Designing a minibinder against a PHD zinc finger protein

The target is the histone-lysine N-methyltransferase NSD-like PHD zinc finger domain-containing protein from the PACMAD clade.

Target sequence: MEGGGGGGESPNGVVIDPVGLRGEDYDFDAELNDVVCALCGDGGDLLCCEGPCLRSFHATRASGHPSGCRSLGFTEAQVEAMQNFICHSCRNRQHRCASCGIRGSSGVGNHPQVFRCNHETCGRFYHASCISAELHPGDPAEAGRCRVRVAAGRPFWCRRPHRPRMGGIFY

Starting binder sequence: DEAFYRVIDMGIRQAYAEFLSEETKGFSKEDRKRMKKELFLVVLEYVKEKGITTIEELNKFVNSDEFIELSKSFTERFKERLKQ

Computed backbone of the complex, before any changes:
């Protein structure tokens, strides 16, 4: 089983032969951010977080007003002056678990408490225990094994519905 | 594989959010895009040379101090090129 391409492994095997990957075909300009505001769920004029959460927000009271959204509270001048936007969660490596709603640490160089879903444009974070319970309901032994794998950095794919992205990509 | 590329992209987004945003303050939007694309290609070559072949290994790498140092070192070199 050494050498060759990625054939013959389990269906969820993620063995990749990266020698052939060149990267030139990756679309860095794809609009991956959510089409709705993370605070209120409505669309409209949204400010996109450039971090891995892929969330979008009503930045100002004016942009949030049609939806009754409290917004991020920026002034129009502040938004106009922005070169980029990184939300508080991504800047501080603290994301809400999509399952339980409790914040956990994430990011590089830490003991992460929450882990990002490996669906390419999902953007959700989960505690290892939370996602394992969602993936293996009614099976505590398998959920326990899954929790250990996720906590070690093993990829997982959540079962939550895919959200529309600004580039029109659905999963 | 799109999933492999996407893990690197999200890792770069995280590093940018936590460690690189202040260092790149004042970059034009185009310069930030170019920086991220070049860093992506550097990271891809680096992981190929290290023999990283699985999403698990890649996730571990993009969450490591080694990745942060690679990204910071690249960003410093990129900044020097912009001064020229």
């Amino acid at each position: 089983m050494e050498g060759g391409g990625g054939g013959g492994e389990s269906p969820n095997g993620v063995v990749i032969d990266p020698v052939g990957l060149r990267g030139e075909d990756y679309d860095f300009d794809a609009e991956l951010n959510d089409v709705v505001c993370a605070l209120c769920g409505d669309g409209g004029d949204l400010l996109c977080c450039e971090g891995p959460c892929l969330r979008s927000f009503h930045a100002t009271r004016a942009s949030g007003h049609p939806s009754g959204c409290r917004s991020l509270g920026f002034t129009e001048a502040q938004v106009e002056a922005m070169q980029n936007f990184i939300c508080h969660s991504c800047r501080n490596r603290q994301h809400r678990c999509a399952s339980c709603g409790i914040r956990g640490s994430s990011g590089v160089g830490n003991h992460p408490q929450v882990f990002r879903c490996n669906h390419e444009t999902c953007g959700r974070f989960y505690h290892a225990s939370c996602i394992s319970a969602e993936l293996h309901p009614g099976d505590p032994a398998e959920a326990g094994r899954c929790r250990v794998r996720v906590a070690a950095g093993r990829p997982f794919w959540c079962r939550r519905p895919h959200r529309p992205r600004m580039g029109g990509i659905f999963y | 594989d799109e999933a492999f590329y996407r893990v690197i992209d999200m890792g770069i987004r995280q590093a940018y959010a936590e460690f690189l945003s202040e260092e790149t303050k004042g970059f034009s939007k185009e310069d930030r895009k170019r920086m991220k694309k070049e860093l992506f290609l550097v990271v891809l070559e680096y992981v190929k040379e290290k023999g990283i072949t699985t999403i698990e290994e890649l996730n571990k790498f993009v969450n490591s101090d080694e990745f942060i140092e690679l990204s910071k070192s690249f960003t410093e070199r990129f900044k020097e090129r912009l001064k020229q």

All structures and binding effects here are computed, and none comes from an experiment.

What happens when the binder changes R to Y at position 6, D to Q at position 9 and Y to N at position 16? The candidate is predicted to bind more tightly and becomes the working design. Y6 gives up arginine's contacts with target Y26, but lies against target N118, H119 and E120, hydrogen bonding to the backbone of the latter two and to R116. Q9 keeps the hydrogen bond to target Y26 and adds one to the F28 backbone. N16 trades tyrosine's packing for hydrogen bonds to target N84 and the E50 backbone. These polar groups seem well matched to exposed target backbone, though no single swap can take the credit.

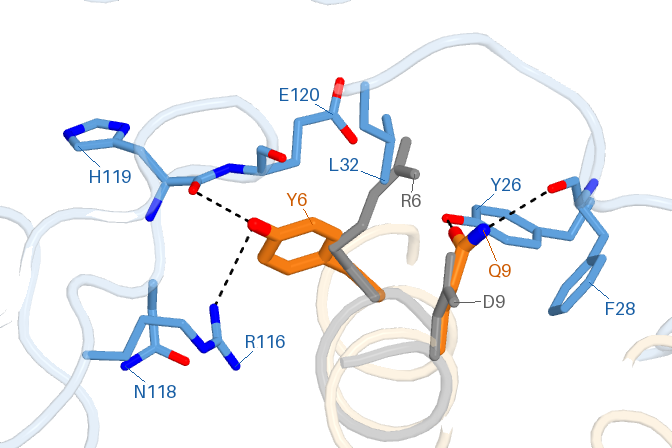
R to Y at position 6 and D to Q at position 9 near target Y26, F28 and E120, with old side chains gray, new ones orange and target residues blue. These views use one predicted model apiece and draw its polar contacts as dashes; the text counts only contacts that most of the models share.

How does the binder fare with R to V at position 13, K to H at position 37 and E to D at position 56? Binding is predicted to weaken, so the working design stays. R13 hydrogen bonds to target N33 and the backbone of C49 and G51, whereas short, nonpolar valine only rests against G51 and P52. H37 loses lysine's salt bridge with target D29, while D56 preserves the one with target R154. The losses at positions 13 and 37 are the likelier causes.

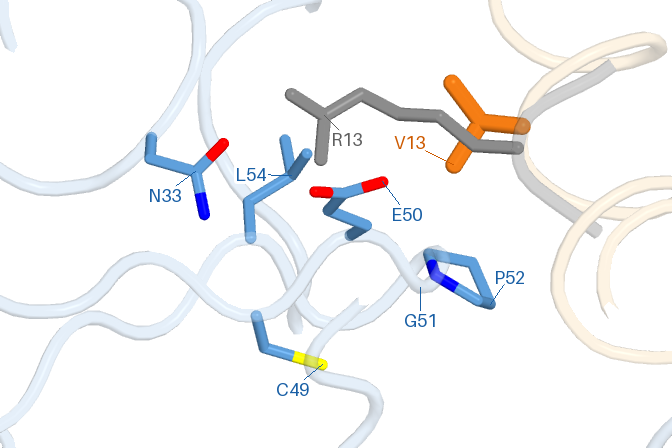
R to V at position 13, with target N33, C49, G51 and P52.

What does D to S at position 1 do alone? It is predicted to strengthen binding, and the swap is kept. D1 sits against target L21, while S1 only grazes I16 and L21, so the contacts do not explain the gain. Removing a charge beside these hydrophobic residues may help.

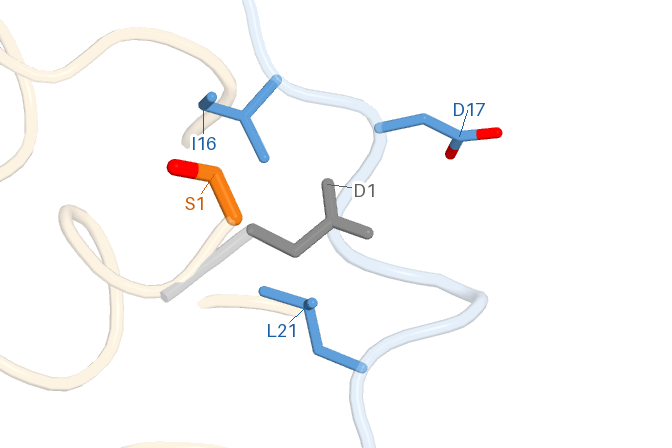
D to S at position 1, with target I16, D17 and L21.

What follows from E to Q at position 2 with K to E at position 25? Predicted binding is about the same, and neither swap is kept. Q2 removes a negative charge near target E120 and hydrogen bonds to the backbone of target D25. Binder position 25 loses its faint contact with target Q83, and neighboring G26 loses a backbone hydrogen bond there. These changes may be minor, or they may cancel.

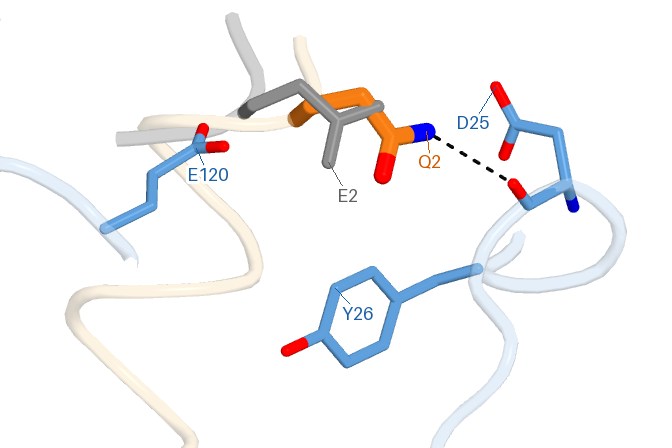
E to Q at position 2, with target D25, Y26 and E120.

Suppose the swaps are S to E at position 1, E to V at position 2 and E to M at position 18? This candidate is predicted to bind more weakly and is set aside. E1 returns an acid to the edge of target I16 and L21, V2 hardly reaches target E120, and M18 forfeits a salt bridge with target R93. Binder Y6 also loses contact with target N118 and H119. A penalty for acid at position 1 would fit the earlier serine result, but it is not isolated here.

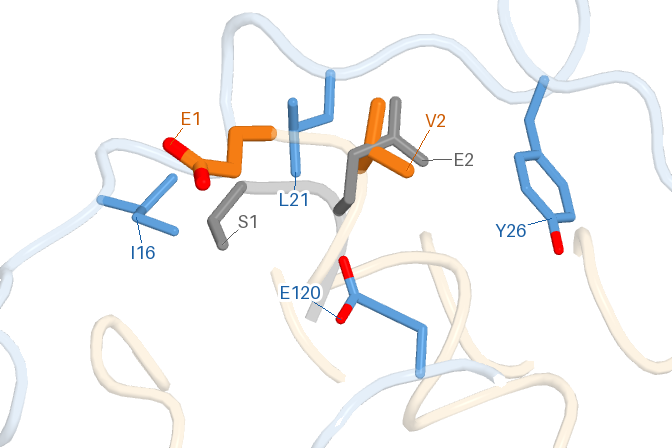
S to E at position 1 and E to V at position 2, with target I16, L21 and E120.

What about Y to F at position 6 and F to H at position 27? Predicted binding holds level, leaving the working design unchanged. F6 lacks tyrosine's hydrogen bonds but still covers target N118, H119 and E120, and also meets L32. This suggests that the ring matters more than the hydroxyl. Position 27 hydrogen bonds to target Q83 through its backbone, which histidine does equally well.

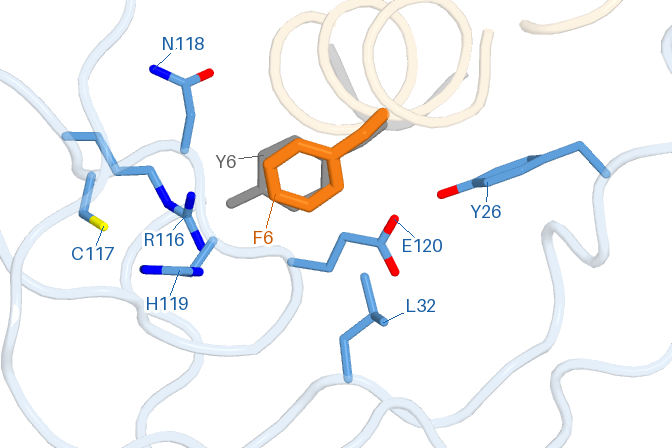
Y to F at position 6, with target L32, N118, H119 and E120.

What is the effect of F to R at position 4? Binding is predicted to weaken sharply, and the swap is dropped. F4, in the binder's first helix, nestles against target I16, P18 and L21. With arginine, the binder settles in a different position, R4 merely brushes target N118, and binder Y5 loses its hold on target L21 and R22. A charged side chain is probably a poor partner for the hydrophobic patch that phenylalanine covers.

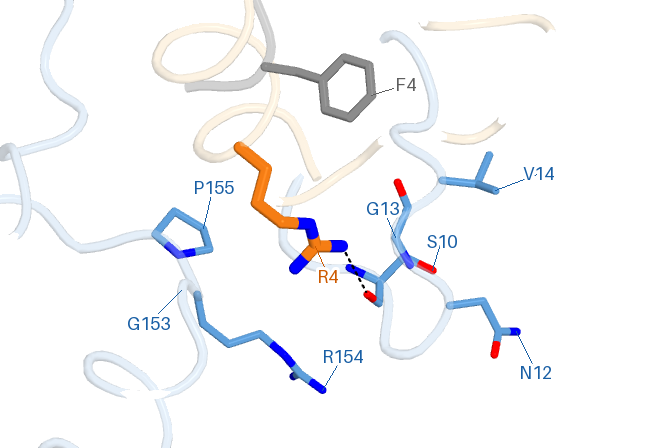
F to R at position 4, with the old binder overlaid on the new pose and target N12, V14, R154 and P155 drawn.

How do M to P at position 10 and L to F at position 41 play out? The candidate is predicted to bind far more weakly and is discarded. M10 spans target P52, L54 and R116, but proline reaches only R116. L41 lies against target G23, whereas F41 just skims Y26. The binder moves, pulling its F4 away from target P18 and L21. Proline may distort the first helix, and the larger ring may fit poorly beside G23; either could be responsible.

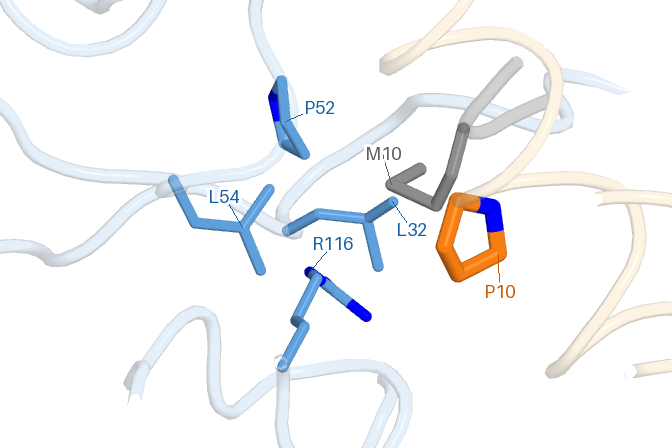
M to P at position 10, with target P52, L54 and R116.

And M to D at position 10 with R to Y at position 13? Predicted binding is again much weaker, so the working design stands. D10 forms a salt bridge with target R116 but abandons P52 and L54. Y13 touches both, yet makes none of arginine's hydrogen bonds to target N33, C49 and G51. The new charge pair apparently cannot repay the lost hydrophobic contact and hydrogen bonding.

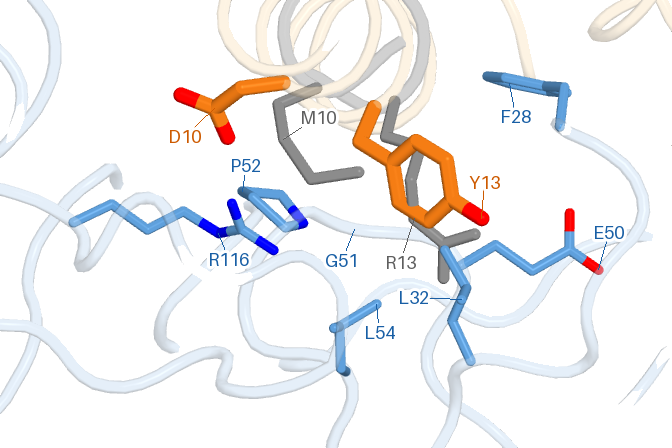
R to Y at position 13 and M to D at position 10, with target G51, P52, L54 and R116.

What comes of Q to E at position 14? Predicted binding hardly changes, and the swap is not kept. Q14 contacts target P52 and R93 and hydrogen bonds to the C90 backbone. Glutamate cannot donate that bond, and it stays only loosely near target R93 without forming a salt bridge. Glutamine's contacts here seem dispensable.

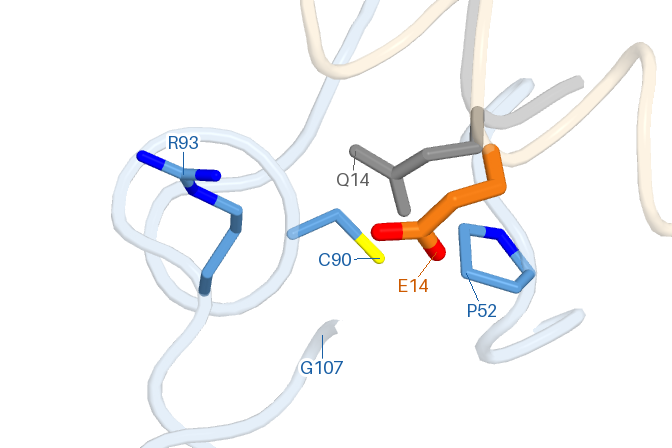
Q to E at position 14, with target P52, C90 and R93.

How does E to Q at position 2 do by itself? The candidate is predicted to bind about as well as the working design, which stays. Q2 leans on target Y26 and removes the like-charge pairing with target E120, while binder Y5 trades contact with target R22 for G23 and D25. The apparent repulsion probably costs little.

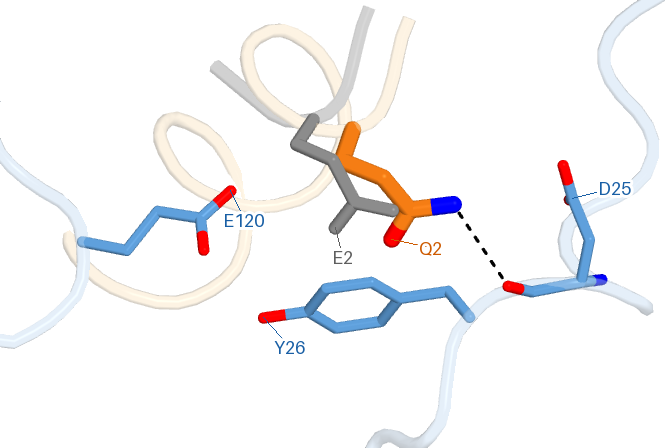
E to Q at position 2, with target D25, Y26 and E120.

What results from E to W at position 18 and R to F at position 32? The pair is predicted to strengthen binding and is carried forward. W18 surrenders the salt bridge with target R93 but spreads its broad ring over R93, G107 and V108. F32 remains against target N84, without arginine's salt bridge to target E50 or hydrogen bonds to Q83 and N84. Exposed polar bonds compete with water, so burying surface under rings may be worth more, though the two contributions are not separated.

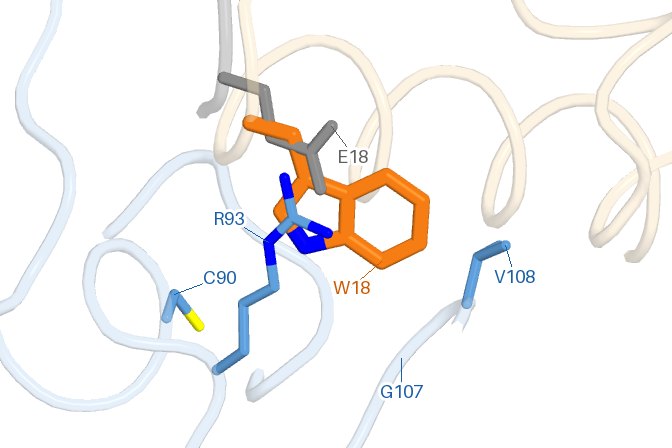
E to W at position 18, with target R93, G107 and V108.

What if the swaps are E to Q at position 2 and W to M at position 18? Predicted binding stays much the same, and neither is adopted. Q2 now hydrogen bonds to target R165, while M18 loses target G107 and V108 and scarcely meets R93. Unless Q2 compensates, tryptophan is not essential, which cautions against crediting it alone for the previous gain.

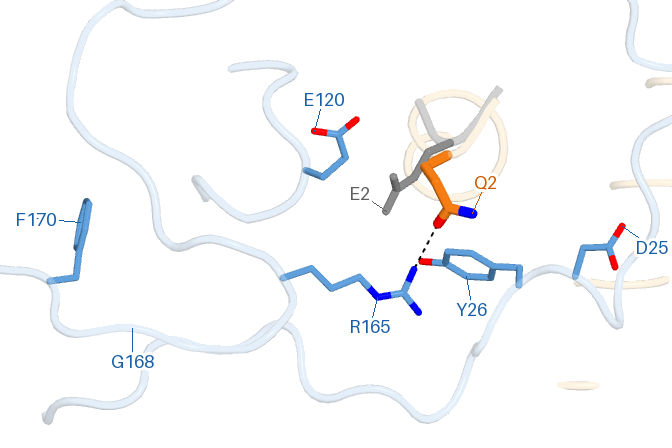
E to Q at position 2, with target Y26, E120 and R165.

What happens with Y to R at position 6, Q to R at position 9 and F to R at position 32? This candidate is predicted to bind much more weakly and is not kept. R6 gains a salt bridge with target E120 but loses tyrosine's contacts with R116, N118 and H119. R9 keeps target F28 but lets go of Y26. R32 recovers its salt bridge with target E50, while binder K37 loses its own with target D29. Charge pairing seems a poor substitute for close fit, although the blame cannot be divided.

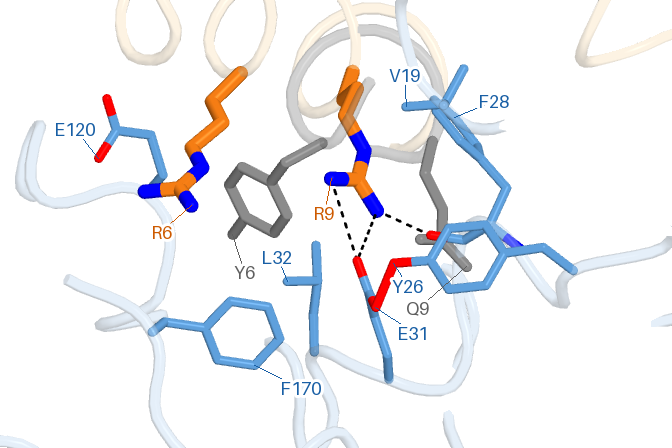
Y to R at position 6 and Q to R at position 9, with target Y26, F28 and E120.

What does I to V at position 52 change? Predicted binding is essentially unaltered, and isoleucine stays. Either side chain in this binder loop makes only glancing contact with target P18, so removing a methyl group plausibly matters little.

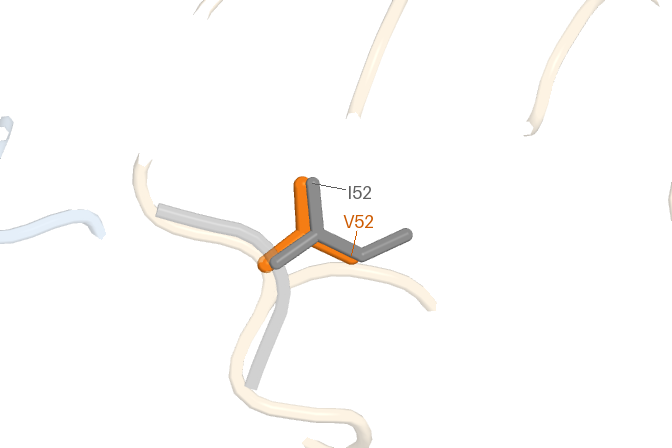
I to V at position 52, with no target residue near enough to draw.

The best design overall carries S1, Y6, Q9, N16, W18 and F32. It is predicted to bind far more tightly than the starting binder, with a confidently modelled interface.

Final binder sequence: SEAFYYVIQMGIRQANAWFLSEETKGFSKEDFKRMKKELFLVVLEYVKEKGITTIEELNKFVNSDEFIELSKSFTERFKERLKQ

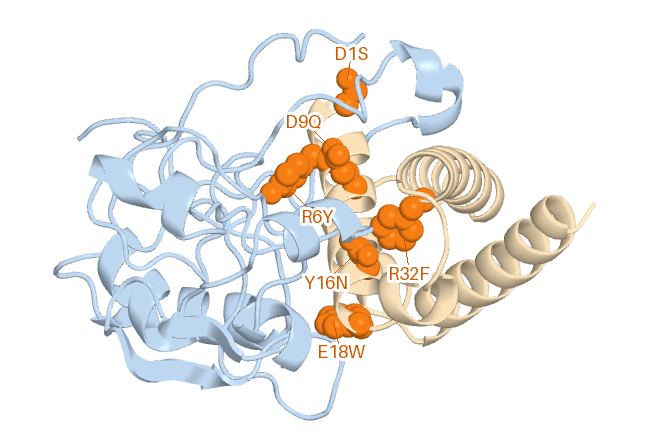
The final complex, with the target pale blue, the binder pale orange and side chains that differ from the start as orange spheres.

The predictions favor an interface carried largely by the binder's first helix. The clearest preference is for hydrophobic F4 against target I16, P18 and L21. Combined swaps also point to an aromatic ring at position 6 beside target N118 to E120, neutral polar Q9 at target Y26 and F28, nonpolar M10 reaching target L54, and long R13 donating hydrogen bonds to target N33, C49 and G51.

Around this core, the predictions favor serine over an acid at position 1, N16 near target E50 and N84, and the pairing of W18 and F32, though methionine can be tolerated at position 18. Positions 2, 14, 25, 27 and 52 look forgiving of the neutral-outcome swaps tried. The changes to avoid appear to be arginine at position 4, proline within the first helix, and giving up close packing or backbone hydrogen bonds at positions 6, 10 and 13 merely to gain a salt bridge.